Student: The target is a CENP-V/GFA domain-containing protein from Alphaproteobacteria. Its site combines strand and loop residues, faced by two helices of a 65-residue minibinder.

Target: MTLKGHCLCGAVAFELEGPHNWVGHCHCESCRRGAGAAMVTFVGHPDGQWRWTGQEPSVYESSPGNRRGFCAKCGASVFYASDRYPGETHFHAALLEDPGAVTPSEIYHGDERLAWMPEDYPGCGKV

Starting binder: GSLEEEERELNQMFTEMIPEMRRMIREIAEENGMSEEQHPAMTQEGAREMQAMYQMMLEMLRAAA

The two are predicted to dock like this:
Amino acid sequence: MTLKGHCLCGAVAFELEGPHNWVGHCHCESCRRGAGAAMVTFVGHPDGQWRWTGQEPSVYESSPGNRRGFCAKCGASVFYASDRYPGETHFHAALLEDPGAVTPSEIYHGDERLAWMPEDYPGCGKV
Amino acid sequence: GSLEEEERELNQMFTEMIPEMRRMIREIAEENGMSEEQHPAMTQEGAREMQAMYQMMLEMLRAAA
Repeated sequence: MTLKGHCLCGAVAFELEGPHNWVGHCHCESCRRGAGAAMVTFVGHPDGQWRWTGQEPSVYESSPGNRRGFCAKCGASVFYASDRYPGETHFHAALLEDPGAVTPSEIYHGDERLAWMPEDYPGCGKV
Repeated sequence: GSLEEEERELNQMFTEMIPEMRRMIREIAEENGMSEEQHPAMTQEGAREMQAMYQMMLEMLRAAA
């Protein structure tokens, strides 16, 4: 199965092939600030099984070993990657053409959750 | 069924199995008193092994076609 996604303006586009490693909701402050959002849902996907099908995103190195990709034309956050998770890239699930094709099952950094967000989500175990 | 259907079914099978494997690994780690710092390494290793198995089975399907 191939999942397709793109930024707001369509310039940055990608395809994910094969099964992903995980899909989860992240509450960490860095993800919130990076996306300007209360929470970010990611697809954790094995490197070598995805590719850019449009323009590649611009990359911001937020700290050593941590990179966030974004579209320089429209500003959309596209991916997060870290040396702590070698061989894996985390794509923003909301950018998928069919976000309903994935099912979140994990919650990350619940201790950094904003008080106005629910603690639990259907089918998700806290990590 | 067709090769495309078989590949789709294989993908779906692993898409469903990997989250369960990750959950089971975390439960076993907790039962054995492993730290939360050790859990991510174990689930990452498990996911890598499952991805390798998926690729091997995919190659077998394509070779048989």

Tutor: All structures and binding outcomes here are computed, not measured. Each variant is compared with the baseline, the best design so far.

Student: In the binder's first helix, Phe14 and Ile18 rest against target Pro19, and Ile18 also meets Asn21. Does Phe14→Gly/Ile18→Glu send predicted binding up, down, or leave it flat?

Tutor: Far down, with no reliable placement of the binder. Removing a ring and charging a hydrophobic contact probably spoils the cover over Pro19, and glycine may loosen the helix.

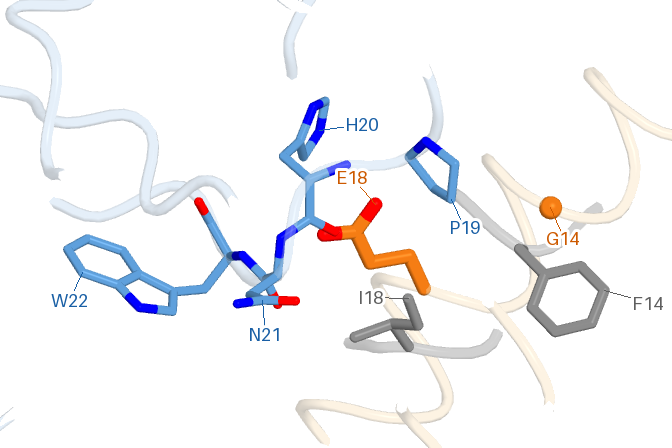
Phe14→Gly/Ile18→Glu overlaid on the earlier pose near target Pro19 and Asn21, with old side chains gray, new ones orange and target residues blue. Throughout, dashed lines are the polar contacts of just the one model drawn; some don't hold up in repeat predictions, and the text doesn't count them.

Student: Binder Tyr54, in the second helix, lies against target Gly18 and shares Pro19 with Ile18. Should Ile18→Leu/Tyr54→Phe bind worse than the baseline?

Tutor: Yes, far worse in the prediction, and the pose is uncertain. Both substitutions are conservative, so exact shape or the tyrosine hydroxyl may matter.

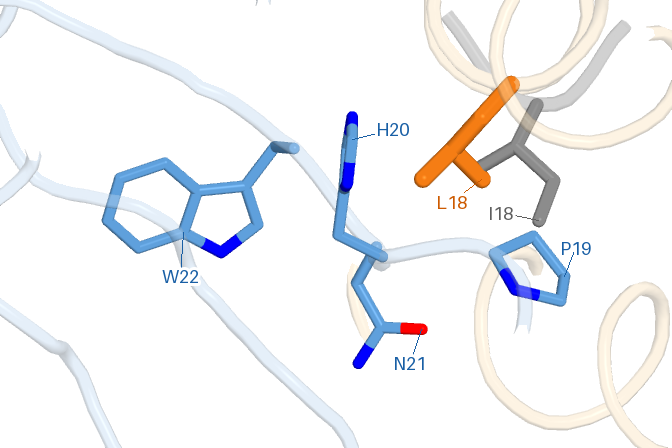
Ile18→Leu overlaid on the earlier pose near target Pro19 and Asn21.

Student: On the first helix, Asn11 touches target Met1 and Gly18. Binder Arg22 meets target Trp22, forms a salt bridge with Glu106 and hydrogen-bonds to Tyr108. Does Asn11→Ala/Arg22→Met weaken binding?

Tutor: Yes, predicted binding falls sharply, and no dependable pose emerges. Lost polar contacts could contribute, but neither substitution is isolated.

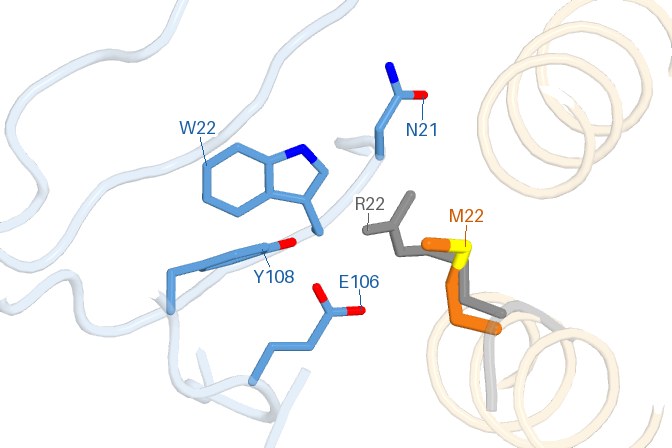
Arg22→Met overlaid on the earlier pose near target Trp22, Glu106 and Tyr108.

Student: Gln55, on the second helix, hydrogen-bonds to target Gln49. Is Gln55→His neutral for binding?

Tutor: Yes, it is predicted to be about neutral, so the baseline stays. Histidine leans on Gln49, perhaps making up for the hydrogen bond. Contacts with target Tyr108 and Val127 also disappear.

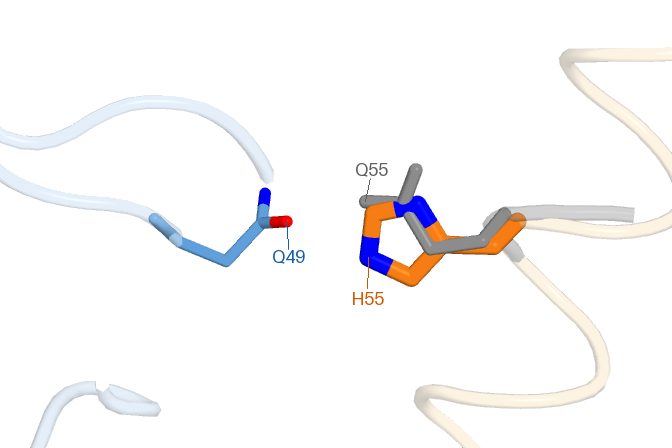
Gln55→His beside target Gln49.

Student: Gln44, also on the second helix, touches target Tyr85, while Asn11 sits by Met1 and Gly18. What's the binding outcome of Asn11→Lys/Gln44→Tyr?

Tutor: A predicted reduction. Lysine adds target Pro19 and a hydrogen bond to Met1's backbone, while tyrosine adds Glu88 and bonds to Pro86's backbone. These extra contacts don't explain the decline.

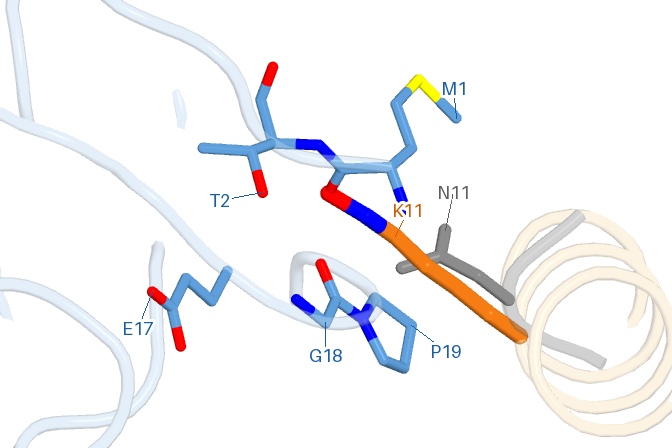
Asn11→Lys near target Met1, Gly18 and Pro19.

Student: Ile18 covers target Pro19 and Asn21, and Arg22 reaches Trp22, Glu106 and Tyr108. Does Ile18→Gln/Arg22→Leu retain less affinity than the baseline?

Tutor: Yes, much less is expected, with no trustworthy pose. All three variants replacing Ile18 fare badly, suggesting its branched hydrophobic shape matters, though each carries a second substitution.

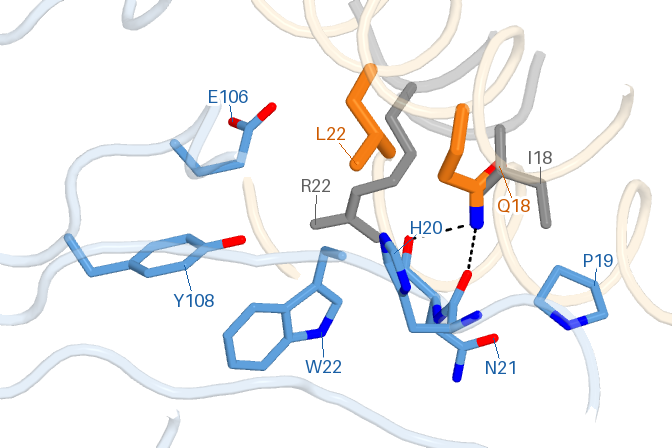
Ile18→Gln/Arg22→Leu near target Pro19, Asn21, Trp22 and Glu106.

Student: Ala47, on the second helix, touches target Asn21, and Asn11 meets Met1 and Gly18. Up, down, or flat for Asn11→Trp/Ala47→His?

Tutor: Flat, as modelled, so neither is kept. Tryptophan spreads onto target Leu3, Pro19 and His20 and bonds to Gly18's backbone, while histidine stays on Asn21. Losses elsewhere, including Ile18's contact with target Pro19, may cancel the gains.

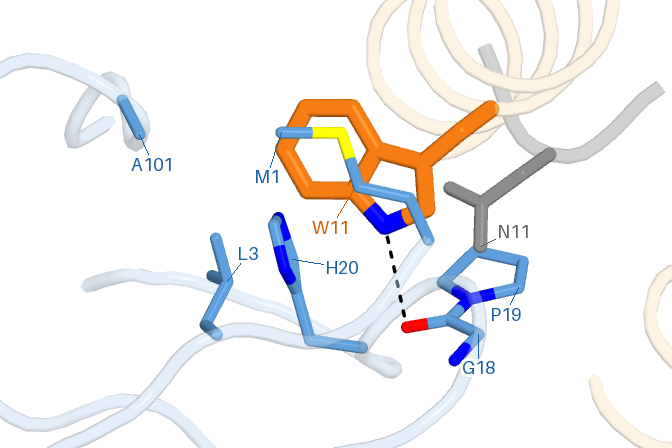
Asn11→Trp near target Met1, Leu3, Gly18, Pro19 and His20.

Student: Should Tyr54→Phe alone, changing the ring against target Gly18 and Pro19, bind worse than the baseline?

Tutor: Yes, it is predicted to bind far worse. Phenylalanine keeps Pro19 but loses Gly18. Only the hydroxyl is removed, so it probably helps seat the ring against this loop, although no hydrogen bond is evident.

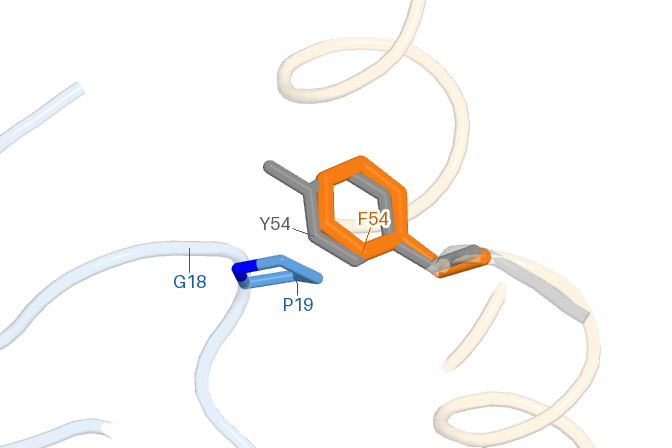
Tyr54→Phe beside target Gly18 and Pro19.

Student: Back to Asn11, by target Met1 and Gly18, and Ala47, by Asn21. Does Asn11→Phe/Ala47→Leu weaken binding?

Tutor: Yes, according to the prediction. Phenylalanine adds target Pro19 and leucine keeps Asn21, but contacts with Tyr85 and Val127 vanish. The added bulk may disturb how the helices sit.

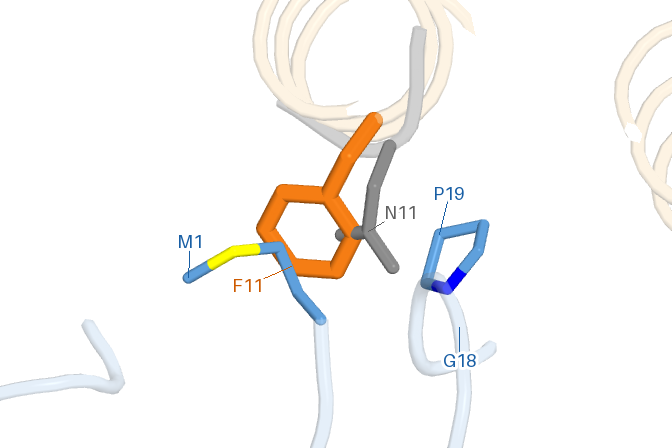
Asn11→Phe near target Met1, Gly18 and Pro19.

Student: Gln44 lies against target Tyr85. Is Gln44→Trp a neutral change?

Tutor: No, it's predicted to be detrimental, although tryptophan touches both Tyr85 and Pro86. Together with the earlier tyrosine variant, this suggests that large aromatics suit position 44 poorly.

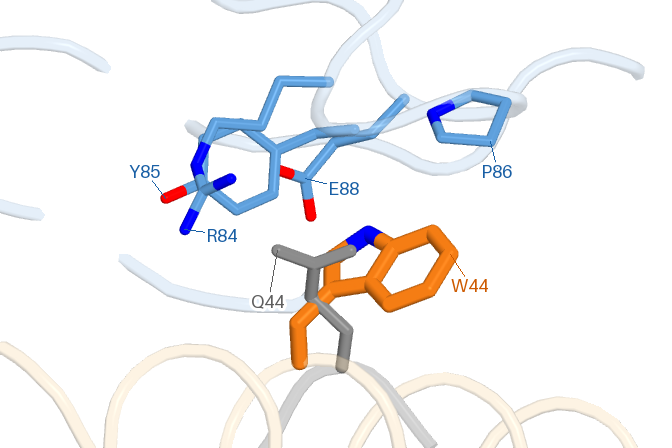
Gln44→Trp near target Tyr85 and Pro86.

Student: Pro40, in the second helix, has no lasting target contact, whereas Arg22 engages Trp22, Glu106 and Tyr108. Does Arg22→Val/Pro40→Leu retain less affinity?

Tutor: No, its predicted affinity is far higher, and it becomes the baseline. Valine simply touches target Glu106. Leucine settles against target Arg84 and Tyr85, while binder Gln44 leaves Tyr85 and bonds to Arg84's backbone. Leucine plausibly supplies a hydrophobic anchor, and removing proline may steady the helix, but the credit can't be divided between the substitutions.

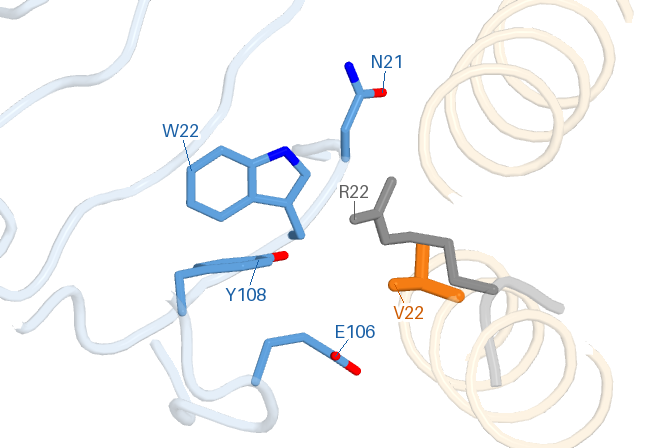
Arg22→Val near target Trp22, Glu106 and Tyr108.

Student: Now Val22 touches target Glu106, and Asn11 bonds to Met1's backbone while still meeting Gly18. What's the outcome of Asn11→Ile/Val22→Ser?

Tutor: A reduction in modelled binding. Isoleucine adds target Pro19 but loses the backbone bond. Serine hydrogen-bonds to target Ser105 and Glu106, while binder Arg26 loses its salt bridge to Glu106. The new bonds apparently don't repay those losses.

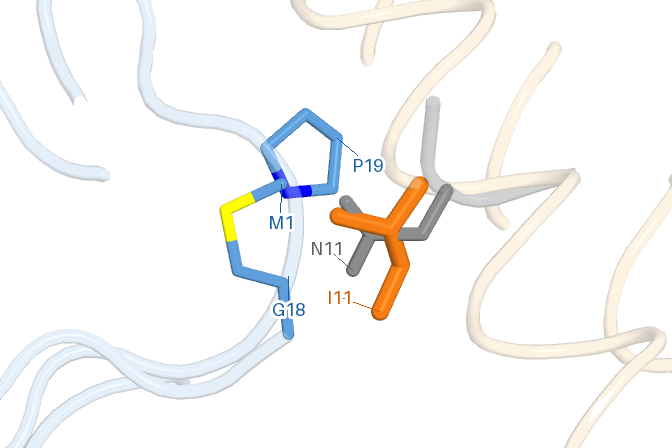
Asn11→Ile near target Met1, Gly18 and Pro19.

Student: Leu40 rests on target Arg84 and Tyr85, and Ala47 on Asn21. Is binding up, down, or flat with Leu40→Phe/Ala47→Leu?

Tutor: Steeply down, the prediction says. Both keep their partners, but Gln44 loses its bond to target Arg84. Larger side chains may push the second helix out of position.

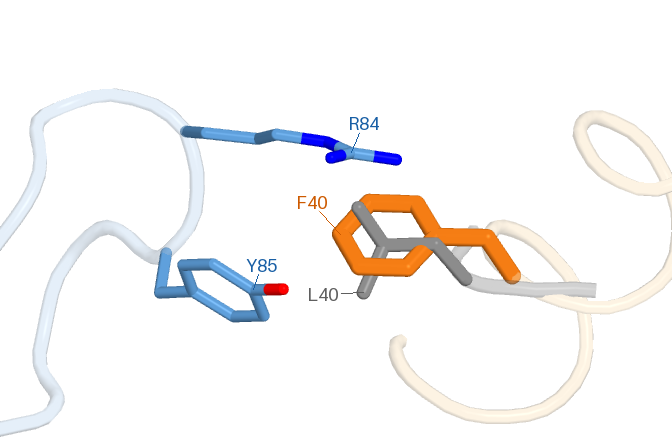
Leu40→Phe beside target Arg84 and Tyr85.

Student: On the first helix, Gln12 only grazes target Met1, and Arg26 pairs with Glu106. Should Gln12→Met/Arg26→Tyr bind worse?

Tutor: Yes, far worse binding is expected. Methionine finds no stable partner. Tyrosine turns to target Lys126 and Val127, bonding to the Lys126 backbone. Losing the charge pair with Glu106 is a likely cause, though it isn't isolated.

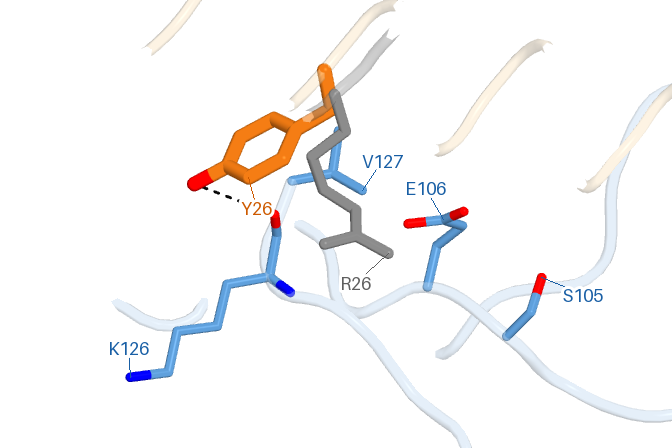
Arg26→Tyr near target Glu106, Lys126 and Val127.

Student: Phe14 and Tyr54 both meet target Pro19, with Tyr54 also on Gly18. Does Phe14→Val/Tyr54→Phe weaken binding?

Tutor: Yes, greatly, as computed. Both retain their partners, but binder Ile18 loses Pro19. Since Gly18 contact survives here, the hydroxyl's value may lie in finer fit, and the smaller valine may add to the cost.

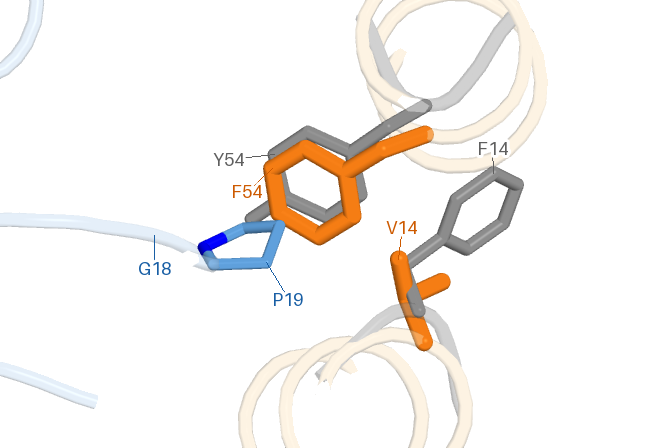
Phe14→Val/Tyr54→Phe beside target Gly18 and Pro19.

Student: Asn11 and Gln44 bond to the target backbone at Met1 and Arg84, respectively. Is Asn11→His/Gln44→Asn neutral?

Tutor: No, it's predicted to be strongly detrimental. The pose shifts, histidine meets target Gly18 and Pro19 without Met1, and binder Tyr54 leaves Gly18. Asparagine makes no lasting contact, perhaps being too short. Losing both backbone bonds may let the binder slide.

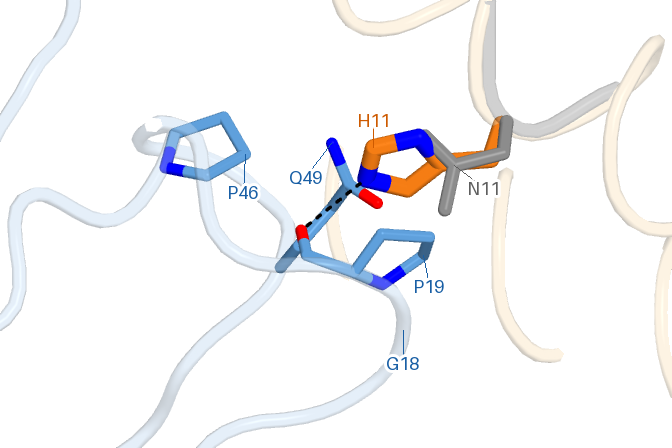
Asn11→His near target Gly18 and Pro19, with the old binder overlaid on the new pose.

Student: Ala47 touches target Asn21. Does Ala47→Thr retain less affinity than the baseline?

Tutor: No, it is predicted to hold more, and becomes the baseline. Threonine still meets Asn21, so no new partner explains the gain. A small polar side chain may fit that strand residue more snugly than alanine, without the bulk of leucine or histidine.

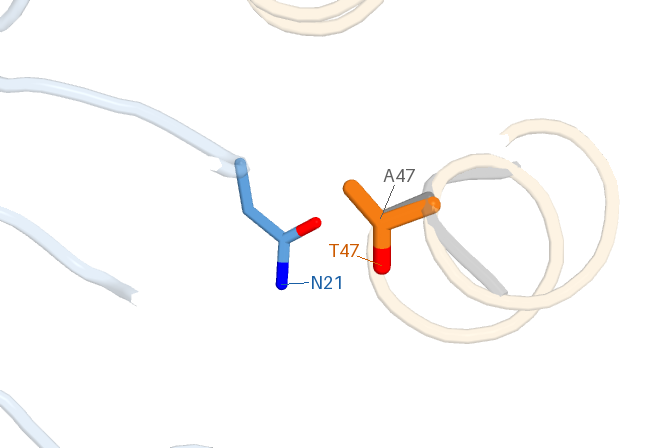
Ala47→Thr beside target Asn21.

Student: Leu40 still lies against target Arg84 and Tyr85. What's the outcome of Leu40→Phe alone?

Tutor: A reduction in predicted binding. Phenylalanine touches the same residues, suggesting that leucine's smaller, branched shape fits better than a flat ring.

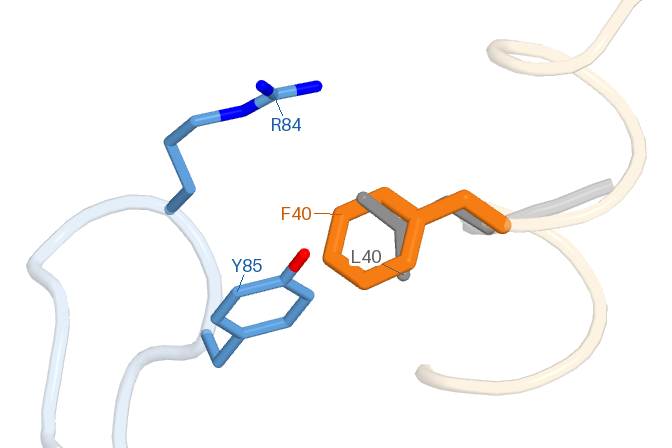
Leu40→Phe next to target Arg84 and Tyr85.

Student: Which design comes out best overall?

Tutor: The one carrying Arg22→Val/Pro40→Leu/Ala47→Thr. It is predicted to bind far better than the start, with a confidently modelled interface.

Final binder: GSLEEEERELNQMFTEMIPEMVRMIREIAEENGMSEEQHLAMTQEGTREMQAMYQMMLEMLRAAA

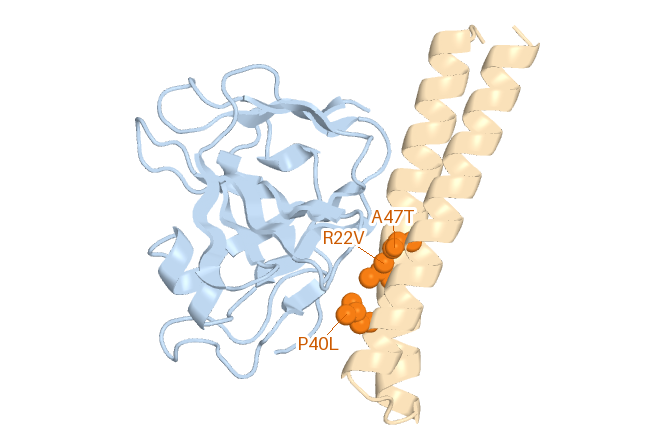
The final complex, with the target pale blue, the binder pale orange and side chains that differ from the start as orange spheres.

Student: So what does this target want from a binder?

Tutor: The predictions favor Phe14, Ile18 and Tyr54 around target Pro19, with the tyrosine hydroxyl intact. They favor a medium aliphatic side chain, Leu40, against target Arg84 and Tyr85, in combination with compact Val22 by Glu106. Small, polar Thr47 suits target Asn21, and positively charged Arg26 pairs with Glu106.

Binder amides supply the hydrogen bonds: Asn11 and Gln44 to the target backbone at Met1 and Arg84, and Gln51, which is never varied, to Pro19's backbone and Asn21. Gln55 bonds to target Gln49, though histidine is tolerated there.

The predictions argue against aromatics at binder positions 40 and 44 and phenylalanine at 54. Less directly, from paired substitutions, they discourage leucine at 47 and replacing Phe14, Ile18 or Arg26. Close fit appears to matter more here than touching additional target residues.